Scientist: The target is a Bacillus protein annotated as group-specific protein. Its sequence is: MVFTDLERPLQQGFLTDIRGIVRTLLQDMDYVVVEEDKSIITDAFVEQVIVYLEKTRFFQKWIEVDFSTVELTELLQQMEHSMRRRKSTLRQRNYFNSLLYDLSLQEDIPKDYLCMKKRLLQLEHLKEQQKKEKLRTPVST

The starting design is a 71-residue minibinder: MRRRLSRALGERLFDMNRELFAMLPEAMRSGDPAAKAAFLEFAQEVEEFARSNGRSTGLYDELRRALEKAQ

Structure prediction before any mutation:
């Protein structure tokens, strides 16, 4: 059964599950594939969404669906377009500024939601690394 | 062309990719030759598994490229 033949509630369920997979996949790879002004929706990324569909409870829900790779790619491209047009939230910007203050850095607000997510993770890792620099001083374990 | 889900292969590849992803923070953050080398060695192992099972290998090129940009 192809995606376009699904009843509308099933189509919405599939889209919801795919959105969750995209979020999880990006988080699992620390957003490393995200670049400014470059699409993350590559053939490789699409294949990884399929791999995630195959591992989880999604397999049982969607085993009967024969989807076109072209259809999935188009859906994922629309999801990325929406994410990139989304402005960072006030909470994200406040957290970003807090991390910059703690690290004594000055940077402009990232251009889009995906770039913001990536930069927040990088700053969190830098802060964690700064704490580990205490290996040059006594650390109680 | 239509894609059919494969549970057994998907589960194995998912687990291997997740292990590879878990190595990224150290390989990217430190620039440590040992951490980078460990990541690249395992990436090649997972890539070979994917290739031998008819699955796409482009992910591993993308991850290697991202690691290089972190230099």
């Amino acid at each position: 059964m192809v995606f376009t033949d699904l009843e509308r509630p099933l189509q919405q369920g599939f889209l919801t599950d795919i959105r969750g997979i995209v979020r999880t996949l990006l988080q699992d790879m620390d957003y490393v594939v995200v670049e400014e002004d470059k699409s993350i929706i590559t053939d490789a990324f699409v294949e990884q969404v399929i791999v995630y569909l195959e591992k989880t409870r999604f397999f049982q829900k969607w085993i009967e669906v024969d989807f076109s790779t072209v259809e999935l790619t188009e859906l994922l491209q629309q999801m990325e377009h929406s994410m990139r047009r989304r402005k960072s939230t006030l909470r994200q910007r406040n957290y970003f500024n807090s991390l910059l203050y703690d690290l004594s850095l000055q940077e402009d607000i990232p251009k889009d939601y995906l770039c913001m997510k990536k930069r927040l993770l990088q700053l969190e890792h830098l802060k964690e690394q700064q704490k580990k620099e205490k290996l040059r001083t006594p650390v109680s374990t | 062309m239509r894609r059919r889900l494969s549970r057994a292969l998907g589960e194995r590849l998912f687990d291997m990719n997740r292990e590879l992803f878990a190595m990224l923070p150290e390989a990217m953050r430190s620039g440590d030759p040992a951490a980078k080398a460990a990541f690249l060695e395992f990436a090649q192992e997972v890539e070979e598994f994917a290739r031998s099972n008819g699955r796409s290998t482009g992910l591993y090129d993308e991850l290697r490229r991202a690691l290089e940009k972190a230099q």

Where does it sit?

Colleague: On a largely helical surface. Its opening loop lies against target I50, F59 and F67, while its first helix crosses target V51, Y52 and M29. All structures and outcomes here are computed, with no experimental confirmation.

Scientist: Binder R3 pairs with target E47 and touches I50 and F67, while binder S6 hydrogen-bonds through its backbone to target E54. Is R3I with S6A an improvement or a regression?

Colleague: Neither; predicted binding is on par, so the start remains the working design. Isoleucine loses the salt bridge but keeps a backbone bond to target F67 and adds S68, T69 and L72, perhaps compensating. Alanine retains the bond to target E54.

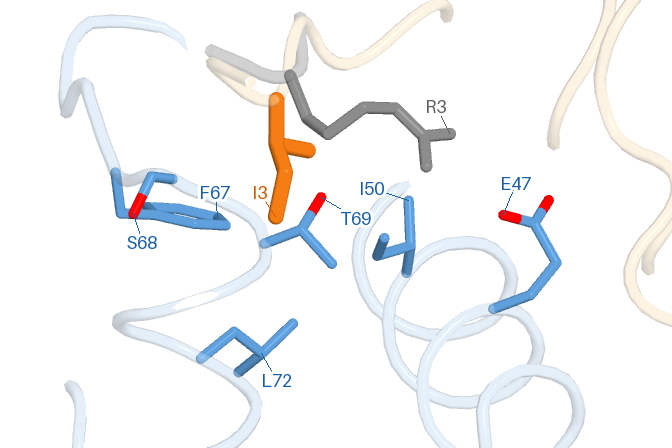
R3I is shown with target E47, I50, F67 and L72, with the old side chain gray, the new orange and the target's residues blue. Here and below, any dashes link polar atoms that lie close in one sampled model; the discussion ignores those that don't recur across predictions.

Scientist: Binder L5 rests against target E54, F59 and F67, and binder D15 pairs with target K55. Do R3A, L5V and D15N together diminish binding?

Colleague: Yes, predicted binding is diminished. Alanine and asparagine make no lasting contact, and valine reaches only target E54. The shorter loop side chains probably cannot cover the aromatic patch.

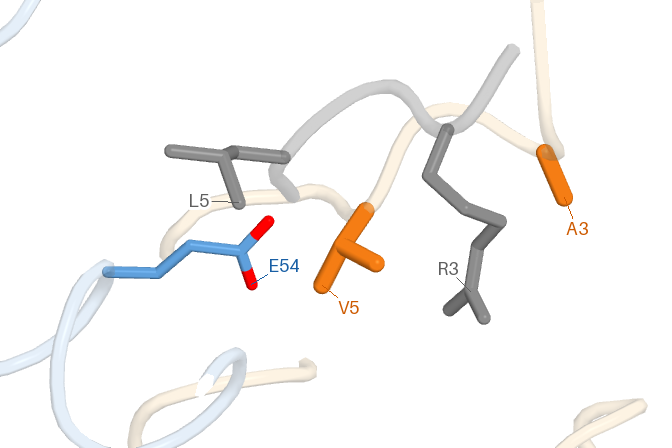
L5V and R3A are shown with target E54, the old binder overlaid on the new pose.

Scientist: Binder R55 pairs with target E54, and L59 in the binder's third helix touches target Q48. Does R55Y with L59V make it stick better?

Colleague: No, predicted binding is far worse. No reliable placement emerges, so contacts cannot explain the drop.

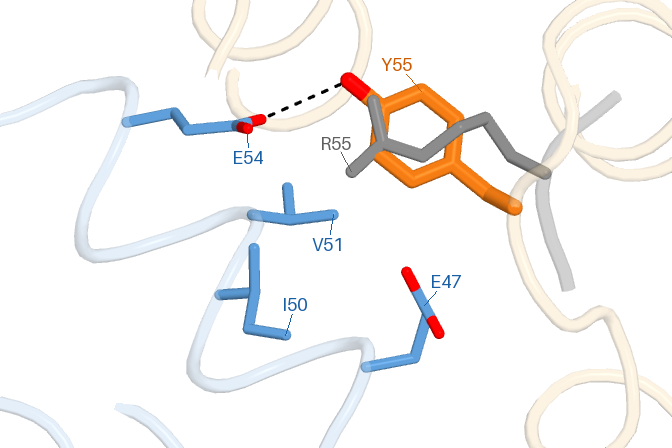
R55Y is shown with target E47, I50, V51 and E54.

Scientist: In the binder's first helix, R18 pairs with target D28, and F21 covers target L25, D28 and M29. True or false: S6N, R18K and F21P boost affinity.

Colleague: False; predicted affinity falls sharply. Asparagine keeps the backbone bond, but lysine and proline both lose touch with the target. Proline removes a broad hydrophobic face and may also distort the helix.

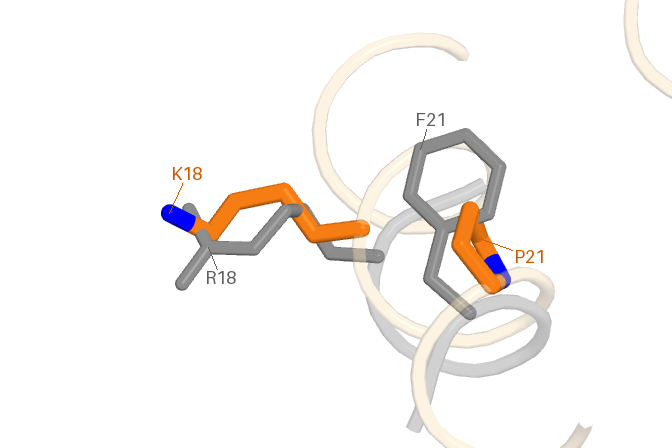
F21P and R18K are shown with the old binder overlaid on the new pose.

Scientist: Binder R2 touches target D66, and binder F14 lies against target Y52 and K55. After R2W and F14V, does binding go down?

Colleague: Yes, it is predicted to go far down. The binder's placement is uncertain, so lost aromatic packing at position 14 is only a guess.

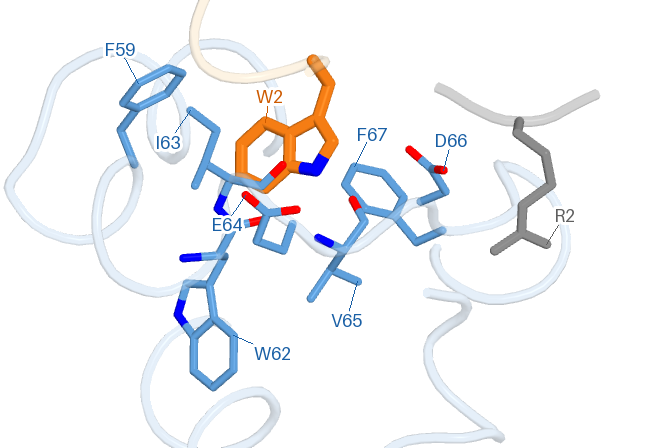
R2W is overlaid on the earlier pose, with target F59, W62, D66 and F67.

Scientist: Binder L5 sits by target F59 and F67, while binder L63 only grazes target V32. Is L5F with L63I likely to be stickier?

Colleague: No, it is expected to be much less sticky. The ring might crowd the patch, but there is no dependable pose to check.

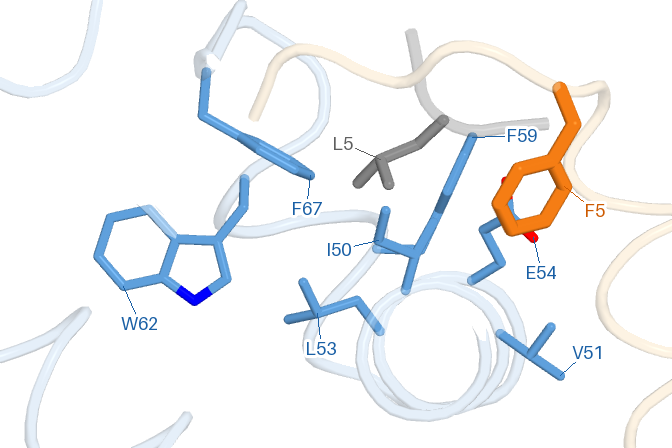
L5F is overlaid on the earlier pose, with target I50, E54, F59 and F67.

Scientist: In the binder's opening loop, M1 brushes target F67, S68 and T69, R2 touches target D66, and S6 bonds to target E54. Are M1S, R2H and S6D an improvement or a regression?

Colleague: A large predicted improvement, and this becomes the working design. Histidine hydrogen-bonds to target D66 and also meets F67 and S68. Serine makes little contact, and aspartate keeps the backbone bond. The loop may be better seated, with aspartate stabilizing the start of the helix, but no mutation is isolated.

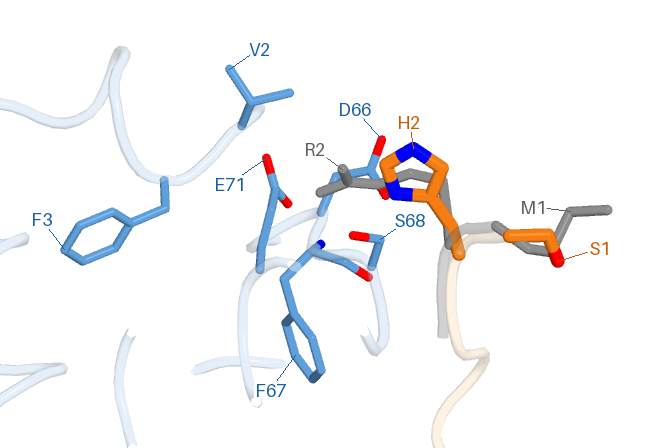
R2H and M1S are shown with target D66, F67 and S68.

Scientist: Binder S1 skims target S68 and T69, and binder H2 bonds to target D66. Is binding diminished with S1L and H2W?

Colleague: Yes, greatly, in the prediction. Leucine moves onto target I50 and F67, and tryptophan lodges among target L53, F58, F59, I63 and F67. Binder R3 loses its salt bridge and backbone bond, suggesting that the newcomers displace it.

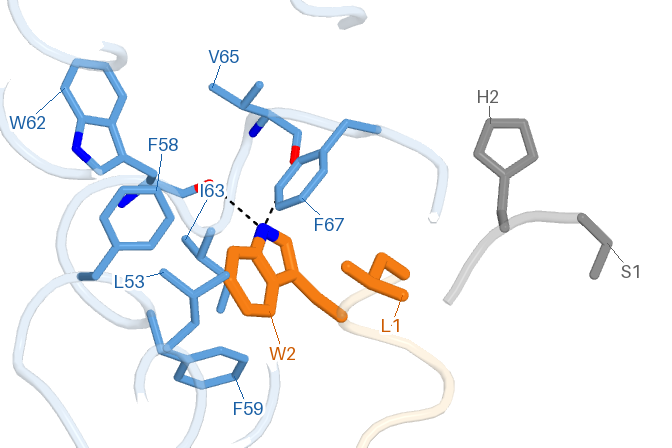
H2W and S1L are shown with target L53, F58, F59 and F67, the old binder overlaid on the new pose.

Scientist: Binder L5 touches target E54, F59, I63 and F67. Binder N17 hydrogen-bonds to target Q48, and binder L24 meets target M29. Do L5A, N17V and L24I make it stick better?

Colleague: No, modelled binding is far worse. The pose shifts and alanine loses contact. Valine touches target Q48 without the hydrogen bond, while isoleucine adds target D30. Losing a hydrophobic anchor and a polar bond probably outweighs that addition.

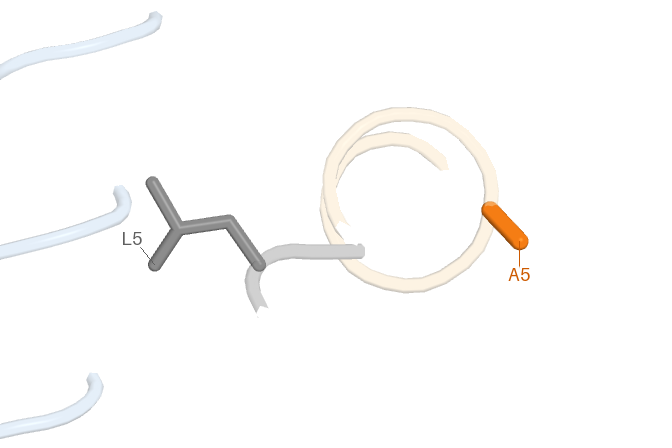
L5A is shown with the old binder overlaid on the new pose.

Scientist: Binder S1 hardly engages, whereas binder L5 covers target F59 and F67. True or false: S1Y with L5K raises affinity.

Colleague: False; computed affinity drops steeply. Tyrosine reaches target I50, E54 and F67, but lysine finds no stable partner, and binder R3 loses its salt bridge. A charge likely suits leucine's oily site poorly.

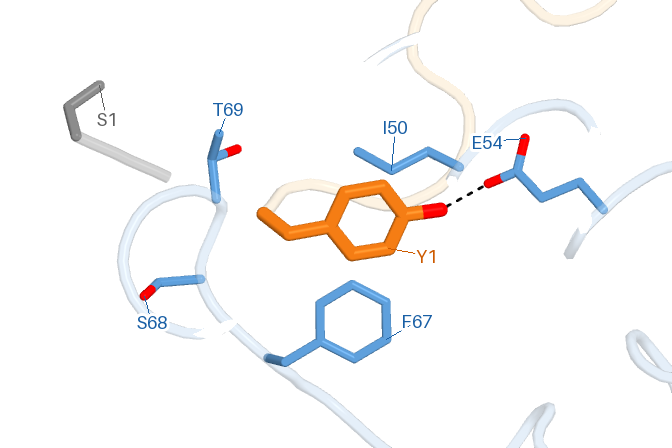
S1Y is shown with target I50, E54 and F67, the old binder overlaid on the new pose.

Scientist: Binder R3 pairs with target E47, while binder E11 touches target K55 and hydrogen-bonds to T56. Does binding go down after R3L and E11Y?

Colleague: Yes, predicted binding goes down markedly. Both new residues keep the packing, but the salt bridge and the bonds to target T56 disappear. Since the R3I variant tolerates losing that bridge, E11Y is a suspect, though the backgrounds differ.

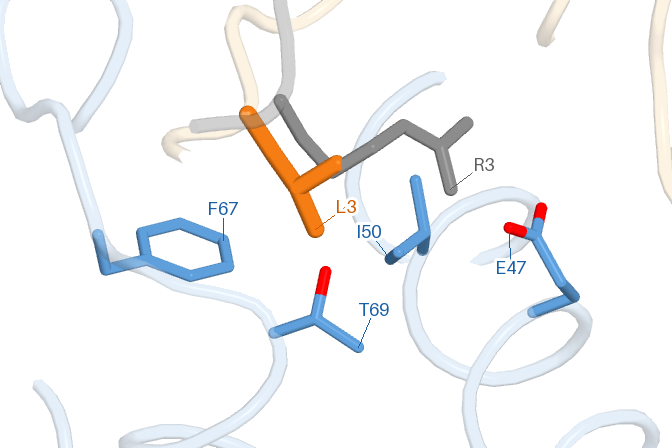
R3L is shown with target E47, I50, F67 and T69.

Scientist: Binder R7 bonds to target T56 and leans on F59, while binder E62 grazes target T42 and A44. Is R7Q with E62P likely to be stickier?

Colleague: No, it is predicted to be far less sticky. Glutamine only brushes target E54, proline meets target V33, and the opening loop sheds contacts. Glutamine may lack the reach, and proline may disrupt the third helix.

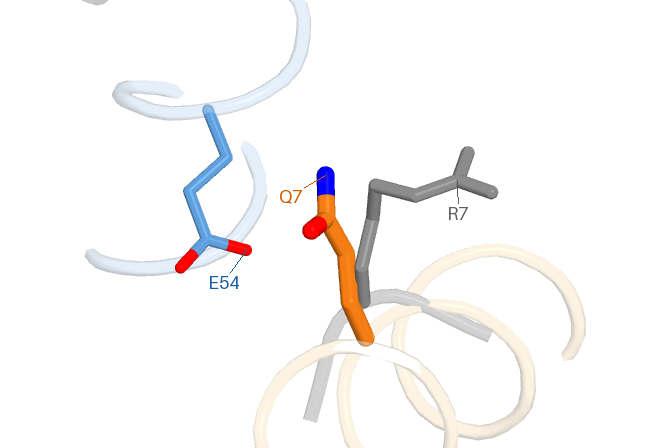
R7Q is shown with target E54, the old binder overlaid on the new pose.

Scientist: Binder R3 meets target E47, I50 and F67, binder F14 meets target Y52 and K55, and binder L63 skims target M29 and V32. Are R3Y, F14W and L63K an improvement or a regression?

Colleague: A large predicted regression. Both aromatics preserve packing, with tryptophan adding target V51, but position 3's salt bridge goes and binder H2 loses contacts. Lysine scarcely meets the target and might unsettle the binder's own core.

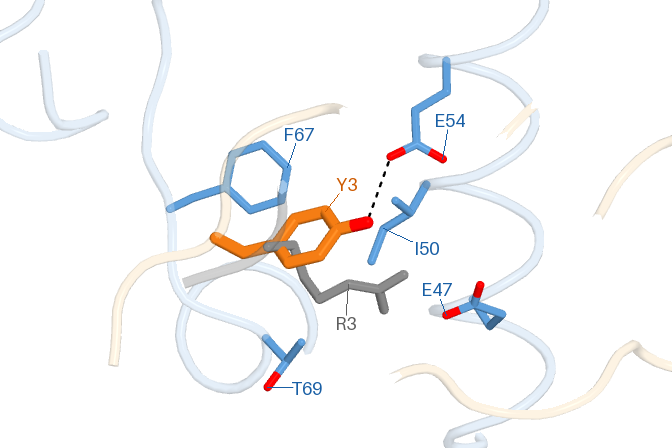
R3Y is shown with target E47, I50, E54 and F67.

Scientist: Binder R3 and D6 make backbone bonds to target F67 and E54, respectively. Do R3N and D6N diminish binding?

Colleague: Yes, modelled binding is greatly diminished. Neither asparagine holds a contact. Asparagine at position 6 keeps its bond in the earlier S6N variant, so losing arginine may be what frees the loop.

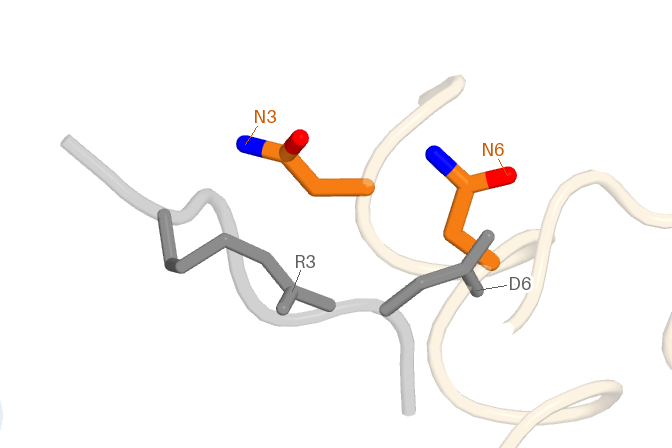
R3N and D6N are shown with the old binder overlaid on the new pose.

Scientist: Binder H2 contacts target D66, F67 and S68, while binder R29, late in the first helix, has no consistent partner. Does H2R with R29Y make it stick better?

Colleague: Yes, predicted binding improves, and this becomes the working design. Arginine forms a salt bridge with target D66. Tyrosine and binder P25 settle against target H125, and binder E26 pairs with target K132. Charge pairing in the loop, added packing along the helix, or both could be responsible.

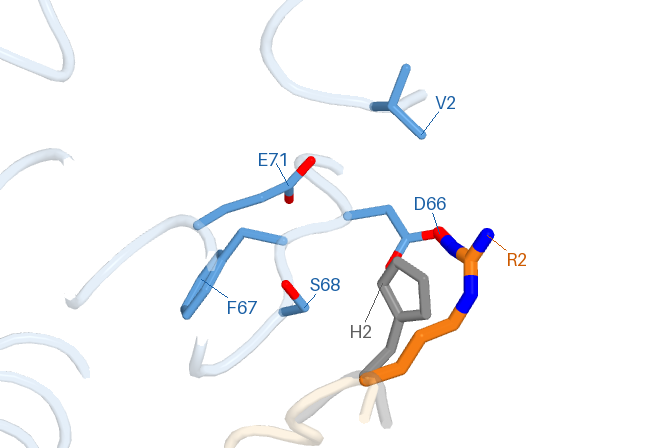
H2R is shown with target D66, F67 and S68.

Scientist: Binder F14 covers target V51, Y52 and K55, binder R55 pairs with target E47 and E54, and binder L59 touches target Q48. After F14H, R55Y and L59V, does binding go down?

Colleague: Yes, it is predicted to fall a long way. Histidine loses target V51, while valine adds target M29. Tyrosine touches target E47 and V51 and hydrogen-bonds to E54, but forms no salt bridge. R55Y with L59V also fares badly without F14H, so that pair may suffice, perhaps through the lost charge.

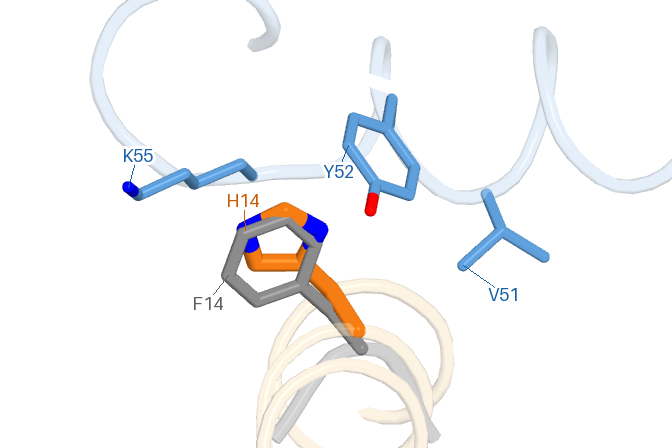
F14H is shown with target V51, Y52 and K55.

Scientist: Which design comes out best overall?

Colleague: The one carrying M1S, S6D and R29Y, with position 2 back to arginine. It is predicted to bind far better than the start, with a confidently modelled interface. Its sequence is: SRRRLDRALGERLFDMNRELFAMLPEAMYSGDPAAKAAFLEFAQEVEEFARSNGRSTGLYDELRRALEKAQ

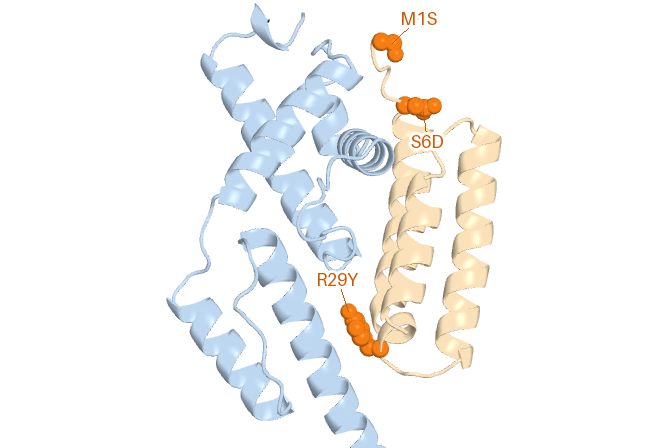
The final complex shows the target in pale blue and the binder in pale orange, with M1S, S6D and R29Y as orange spheres.

Scientist: What does this target want from a binder?

Colleague: The mutations come in groups, so individual preferences are inferences. In the binder's opening loop, the predictions favor a small residue at 1, arginine or histidine at 2 facing target D66, leucine at 5 against target F59 and F67, and aspartate at 6. Position 3 seems to need enough side chain to cover target I50 while its backbone bonds to F67, and arginine adds a bridge to target E47.

Along the binder's first helix, they favor polar R7 and E11 near target T56, N17 by target Q48, and R18 by target D28. Binder aromatics F14, F21 and Y29 cover target Y52, M29 and H125, respectively. Further on, positively charged binder R55 complements target E47 and E54.

They disfavor bulky hydrophobic residues at binder positions 1 and 2, any tested replacement of L5, prolines within helices, and extra packing that comes at the cost of the opening loop's placement.